User: What surface does this nanobody cover on its target, a TlpA family protein disulfide reductase from Shewanella?

Target: MSLAFSGNSLAAEAELTKAADFSLQDEAGNKLSLGDFKGKPLVLHFWATWCPYCKKLQPGLDKLRLANVATDLQMLAISFNEDEGAMPSQTLKERGIGINTVINGESAARAYGVQGTPTTVFINRSGEIVWQTKISDPNSPELARAVAFILQKE

Starting nanobody: EVQLVESGGGLVQPGGSLTLSCAASGFTSRIVMMAWYRQAPGKKRELVAGITSDGDITYMDSVKGRFTISRDNAKNSVYLQMNSLRAEDTAVYYCATRWQRDTRDYQVWGQGTLVTVSS

The predicted pose of the binder on its target:
């Protein structure tokens, strides 16, 4: 069932947007694209090192990652709107957060309509956005419910 | 919205000191970061020092140990204490804030204050 639509129509796929392509690098220069996650449930975390609400949220996302290590759940952080010299991967490591991050994500942020941080995007196995939220509460049950939803097989 | 007022720039000899001040007004409870940037002629604007609302501090490498950023939350003000000034510190210094409202991030800049270190 679509989270955004509760009608009786079998054509509910019209409410889901395809996740936009991206091709970004981590700090070491390794490339990651949306296609690397094809067929897998994916959580994108749009963030910046200067963002205190991102810092508040990140332990909650990491807890969900750790709770789902036996599944094919994928999480990727996408850092954008950083000052020059920012070290997002090192920042997550110093915070004890095991989520991988790519950098210079301004084009991806624009493509996903992200205007502020944090923004978390939940993508199903078909590459469709099922939910996008600005929740910063690391304990929000809606985050866990969204993860459970995208984990479902078709 | 957030508005910024800067002060403290001027002419100083090498080895000297200056304190820059920046006061924020408007939606100040929404400020998540206050920072100082600088721009020398022909150079890109660069972050000098920043302080987040939860107290995290960042300095550019060339100013570590010489500059100190501090914040007075009651006055919504940020200060940059600049010691052991060098010719390469000559620049226009800008106060900037990052603040958040609803679904959007905003960045606001002050007018800039000129710091000249004459050698």
């Amino acid at each position: 069932m679509s989270l955004a639509f509760s009608g009786n129509s079998l054509a509910a796929e019209a409410e889901l947007t395809k996740a936009a392509d991206f091709s970004l690098q981590d700090e070491a220069g390794n490339k990651l694209s949306l296609g690397d996650f094809k067929g897998k449930p994916l959580v994108l975390h749009f963030w910046a090192t200067w963002c205190p609400y991102c810092k508040k949220l990140q332990p909650g996302l990491d807890k969900l990652r750790l709770a789902n290590v036996a599944t094919d759940l994928q999480m990727l952080a996408i850092s954008f709107n950083e000052d020059e010299g920012a070290m997002p991967s090192q920042t997550l490591k110093e915070r004890g957060i095991g989520i991988n991050t790519v950098i210079n994500g301004e084009s991806a942020a624009r493509a996903y309509g992200v205007q502020g941080t944090p923004t978390t995007v939940f993508i199903n196995r078909s590459g469709e956005i099922v939910w996008q939220t600005k929740i910063s509460d690391p304990n929000s049950p809606e985050l866990a419910r969204a993860v459970a939803f995208i984990l479902q097989k078709e | 919205e957030v508005q910024l007022v800067e002060s403290g720039g001027g002419l100083v000899q090498p080895g000297g000191s200056l304190t820059l001040s920046c006061a924020a007004s408007g939606f100040t409870s929404r400020i998540v970061m206050m920072a100082w940037y600088r721009q020398a002629p022909g150079k890109k604007r660069e972050l000098v020092a920043g302080i987040t609302s939860d107290g995290d501090i960042t300095y550019m490498d060339s100013v570590k140990g010489r500059f100190t950023i501090s914040r007075d939350n009651a006055k919504n003000s940020v200060y940059l204490q600049m010691n052991s000034l060098r010719a390469e510190d000559t620049a226009v210094y800008y106060c900037a804030t990052r603040w958040q409202r609803d679904t959007r991030d905003y960045q606001v800049w002050g007018q800039g204050t000129l710091v000249t270190v004459s050698s």

Advisor: It covers the target's loop residues W50, N81, D83, Q115, G116, T117 and K134, along with the helical residues P52, Y53 and K55. This patch mixes aromatic rings, charges and exposed backbone. Numbering runs sequentially along each chain, without an antibody scheme. All structures and outcomes here are computed rather than measured, so real binding may differ.

User: What does the binder mutation D to Q at position 105 do?

Advisor: D105, in CDR3, rests against the target's W50 and G116, hydrogen bonds to its T117 side chain and backbone, and pairs backbone to backbone with its Q115. The variant comes out behind the start in the prediction. It has no reliable placement, but glutamine is plausibly too long, or lacks the charge that suits T117's hydrogen bond donors. The start remains the running best.

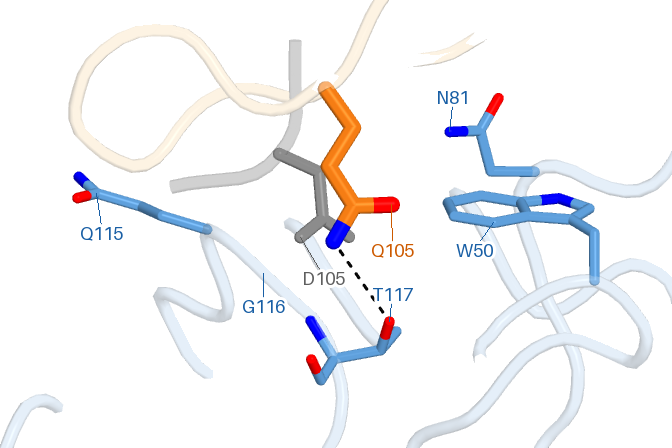
D to Q at position 105, with the old side chain gray, the new one orange, and target W50, Q115, G116 and T117 blue. Here and below, any dashes link polar atoms that lie close in one sampled model; the text counts only contacts that most of the models share.

User: What about D to K at position 56?

Advisor: D56, in CDR2, forms a salt bridge with the target's K55. The mutation is predicted to weaken binding and is dropped. The binder's position becomes uncertain, probably because an attraction gives way to repulsion between lysines.

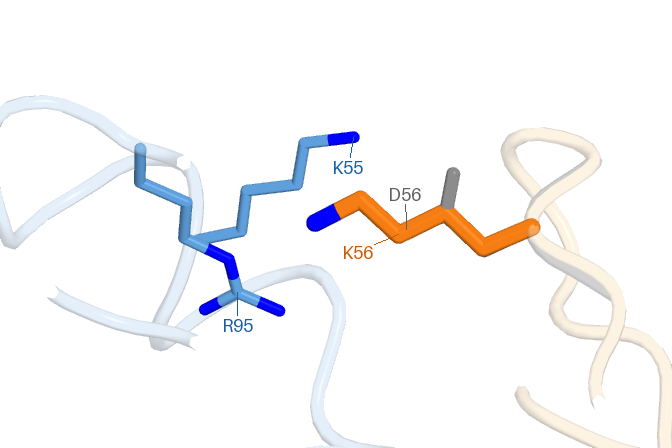
D to K at position 56, overlaid on the earlier design's pose, with target K55 and R95.

User: And M to R at position 33?

Advisor: M33, in CDR1, lies against the target's W50. This variant is predicted to bind more tightly and becomes the running best. Arginine keeps that contact and adds a salt bridge to the target's D83. Its long stem seems to stand in for methionine while its charged tip reaches the acid.

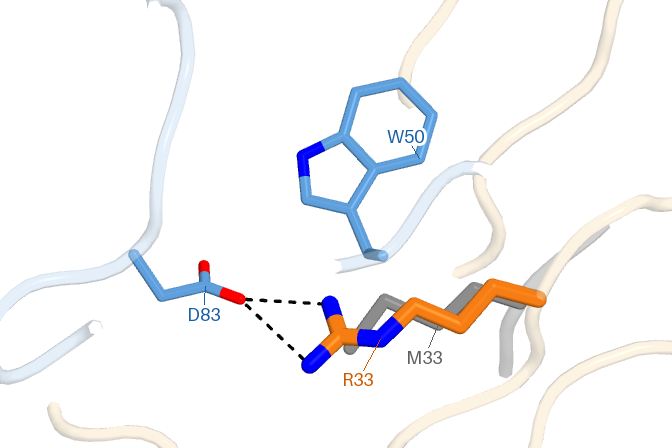
M to R at position 33, with target W50 and D83.

User: How does R to L at position 33 compare?

Advisor: R33 touches the target's W50 and pairs with its D83. Leucine comes out far behind in the prediction, so arginine stays. No dependable binding arrangement emerges. Leucine cannot form the salt bridge, and its shorter, branched shape may also fit the tryptophan poorly.

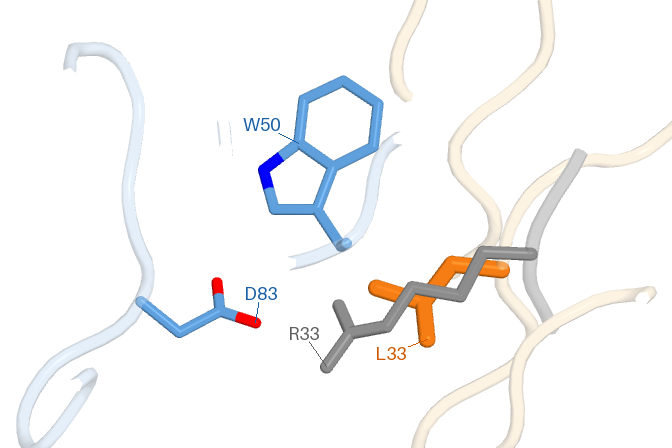
R to L at position 33, beside target W50 and D83.

User: What happens with D to A at position 54?

Advisor: D54, in CDR2, makes a salt bridge to the target's K55. Alanine is predicted to impair binding severely and is not kept. The complex is too uncertain to read contacts from, but the result suggests that the binder's D56 cannot make up for losing the neighboring acid.

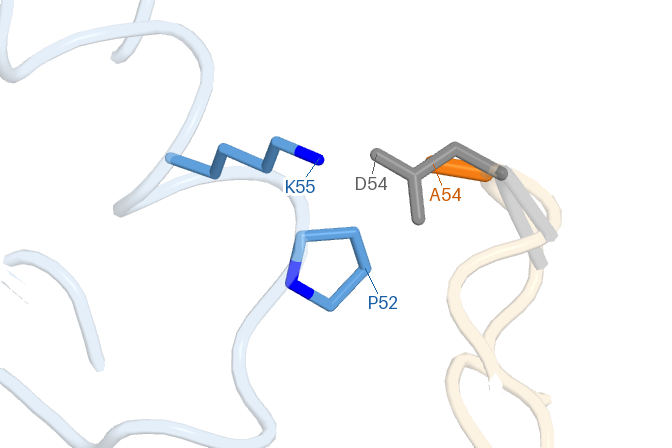
D to A at position 54, with target P52 and K55.

User: And R to Q at position 104?

Advisor: R104, in CDR3, leans on the target's Q115 and hydrogen bonds to it. The variant is predicted to bind more weakly, so R104 remains. Glutamine still touches Q115 but loses the hydrogen bond, perhaps because it has less reach.

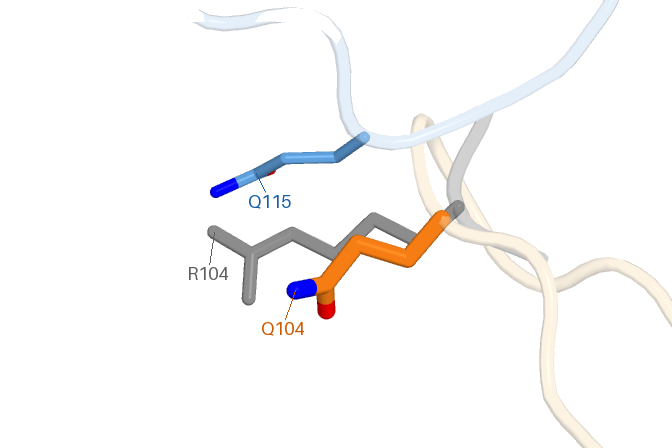
R to Q at position 104, with target Q115.

User: What does R to F at position 98 do?

Advisor: R98, in CDR3, sits against the target's W50, hydrogen bonds to its N81 and forms a salt bridge with its D83. The mutation is predicted to be very harmful and is discarded. The binder has no trustworthy placement. A phenyl ring could contact tryptophan, but it offers nothing to the polar partners, which is the likely cost.

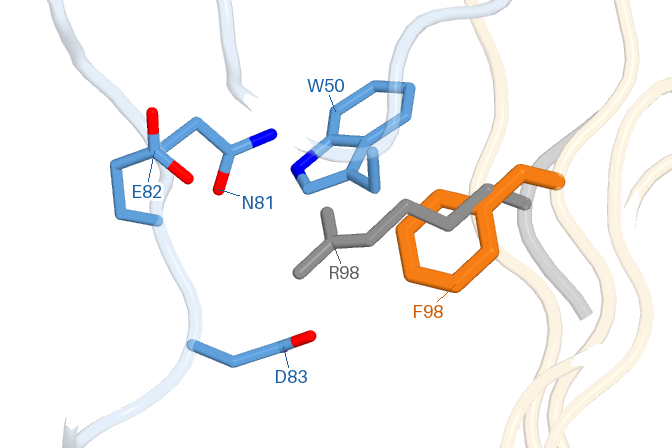
R to F at position 98, with target W50, N81 and D83.

User: How about R to Q at position 98?

Advisor: This replaces the same arginine, with its links to the target's W50, N81 and D83. Glutamine falls far behind the running best in the prediction, and its contacts cannot be assigned. It can hydrogen bond but is shorter and neutral, so polarity alone appears insufficient.

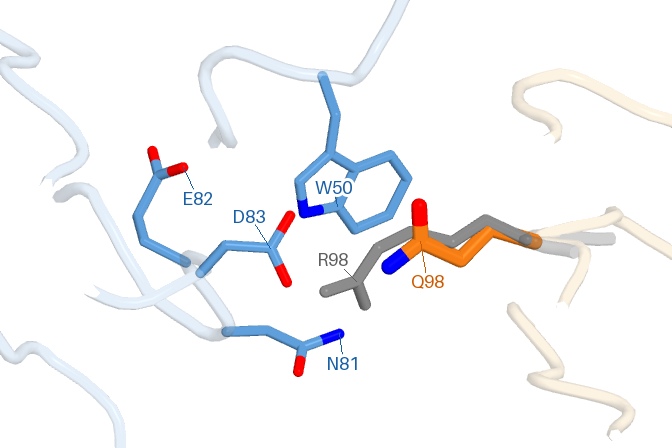
R to Q at position 98, beside target W50, N81 and D83.

User: And R to Y at position 98?

Advisor: Again the arginine's contacts with the target's W50, N81 and D83 are in play. Tyrosine is predicted to weaken binding greatly, so R98 stays. The docking is unresolved even with a ring and a hydroxyl together. These substitutions suggest that the site needs arginine's combination of reach and positive charge.

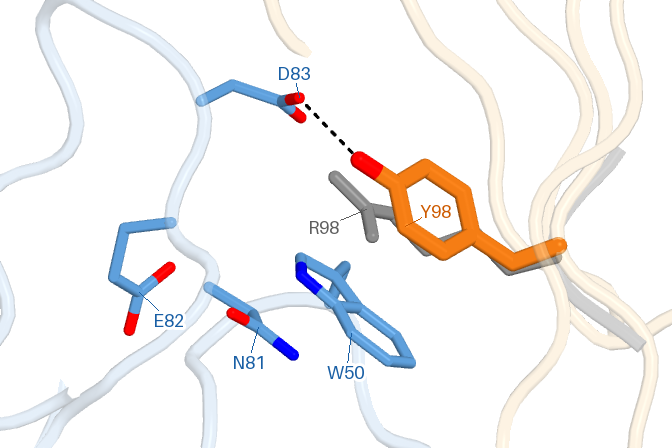
R to Y at position 98, near target W50, N81 and D83.

User: What about D to I at position 105?

Advisor: D105 nestles by the target's W50 and G116 while hydrogen bonding to its Q115 and T117. The variant is predicted to bind far more weakly and is set aside. No clear pose emerges. Isoleucine's side chain cannot hydrogen bond, and its branching may crowd the target's loop.

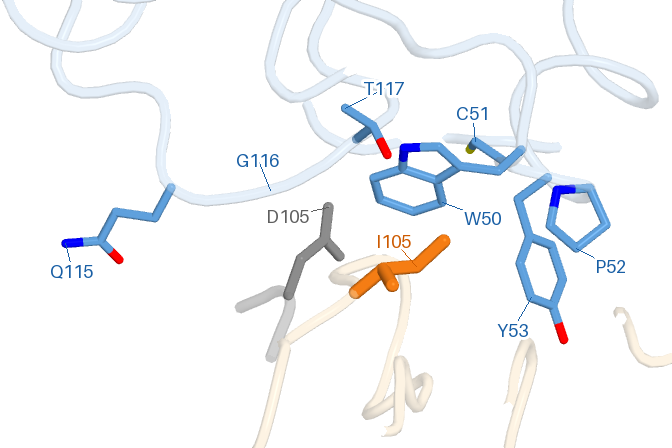
D to I at position 105, with target W50, Y53, Q115, G116 and T117.

User: How does T to G at position 103 fare?

Advisor: T103, in CDR3, touches the target's K134. Glycine is predicted to improve binding and joins R33 in the running best. Its backbone now hydrogen bonds to K134. Glycine permits backbone angles that threonine disfavors, which may let the loop turn toward the lysine.

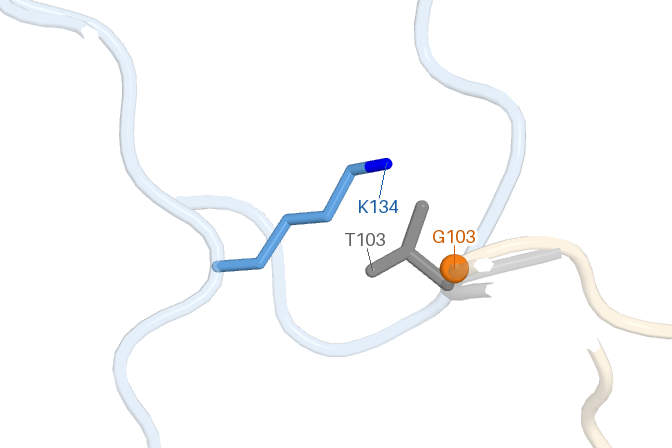
T to G at position 103, with target K134.

User: And R to K at position 33?

Advisor: R33 spans the target's W50 and D83. Lysine comes out behind in the prediction, so arginine is retained. Lysine preserves both the ring contact and the salt bridge, but the binder's Y37 no longer rests against the target's D83, and the binder's R98 loses a hydrogen bond to the target's N81 backbone. Arginine's broader tip may help keep these neighbors aligned.

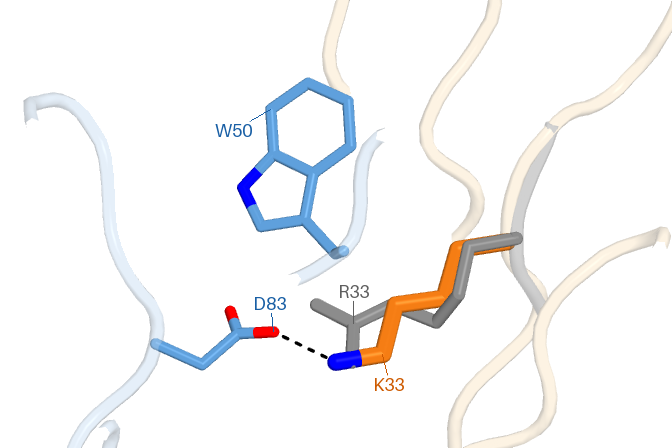
R to K at position 33, with target W50 and D83.

User: What does V to L at position 32 do?

Advisor: V32, in CDR1, contacts the target's W50, P52 and Y53. The mutation is predicted to strengthen binding and is carried forward. Leucine keeps P52 and Y53 but leaves W50. The binder's D54 gains contact with the target's P52, while the binder's R98 loses a hydrogen bond to the target's N81 side chain. The larger residue may settle better against the helix, though these mixed changes do not clearly explain the gain.

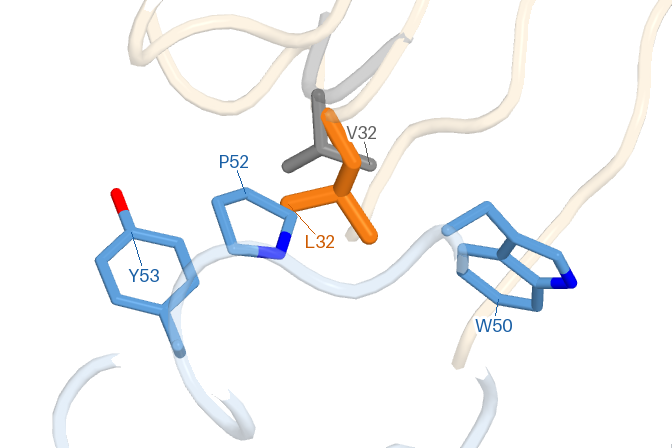
V to L at position 32, with target W50, P52 and Y53.

User: What about D to V at position 105?

Advisor: D105 still engages the target's W50, Q115, G116 and T117. Valine is predicted to impair binding sharply and is rejected. It retains the W50 contact and the backbone bond to Q115, but loses G116 and T117. The binder's Q100 also loses its bond to the target's T117 backbone, and the binder's D54 its salt bridge to the target's K55. Aspartate therefore seems to help position the wider interface.

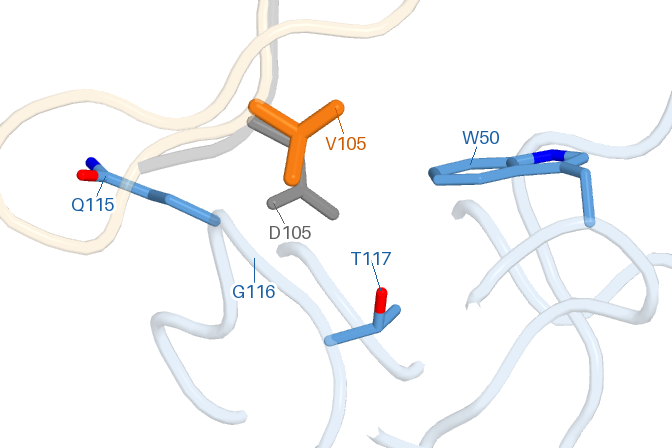
D to V at position 105, with target W50, Q115, G116 and T117.

User: And D to M at position 105?

Advisor: The aspartate being replaced adjoins the target's W50 and its Q115 to T117 stretch. Methionine comes out far behind in the prediction, leaving the running best unchanged. The binder cannot be placed with confidence. Flexibility apparently does not compensate for losing a compact hydrogen bond acceptor.

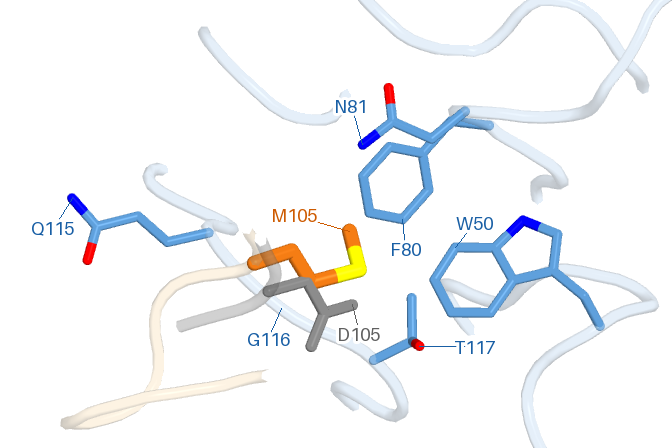
D to M at position 105, with target W50, F80, N81 and Q115 to T117.

User: Which design is best overall?

Advisor: The variant combining V to L at position 32, M to R at position 33 and T to G at position 103 comes out far ahead of the start in the prediction, with a confidently modelled interface. In it, the binder's R30 also touches the target's Y53, and the binder's K44 pairs with the target's E84. The bond from G103 to the target's K134 no longer appears, so that explanation is tentative.

Its sequence: EVQLVESGGGLVQPGGSLTLSCAASGFTSRILRMAWYRQAPGKKRELVAGITSDGDITYMDSVKGRFTISRDNAKNSVYLQMNSLRAEDTAVYYCATRWQRDGRDYQVWGQGTLVTVSS

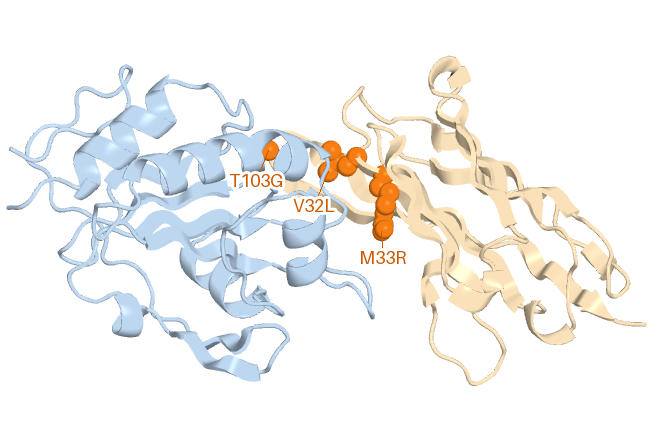
The whole final complex, with the target pale blue, the binder pale orange and side chains that differ from the start as orange spheres.

User: What does this target want from a binder?

Advisor: The predictions favor arginines at binder positions 33 and 98, each lying against the target's W50 and reaching its D83. They favor aspartate at 105 to hydrogen bond with the target's T117, and acids at 54 and 56 facing its K55. Around that core, they prefer leucine at 32 against the target's P52 and Y53, glycine at 103, and arginine at 104 beside its Q115.

They disfavor hydrophobic residues or glutamine at 105, aromatic residues or glutamine at 98, leucine at 33, and removing or reversing the CDR2 charges. Even lysine at 33 is predicted to be harmful relative to arginine, so shape appears to matter alongside charge.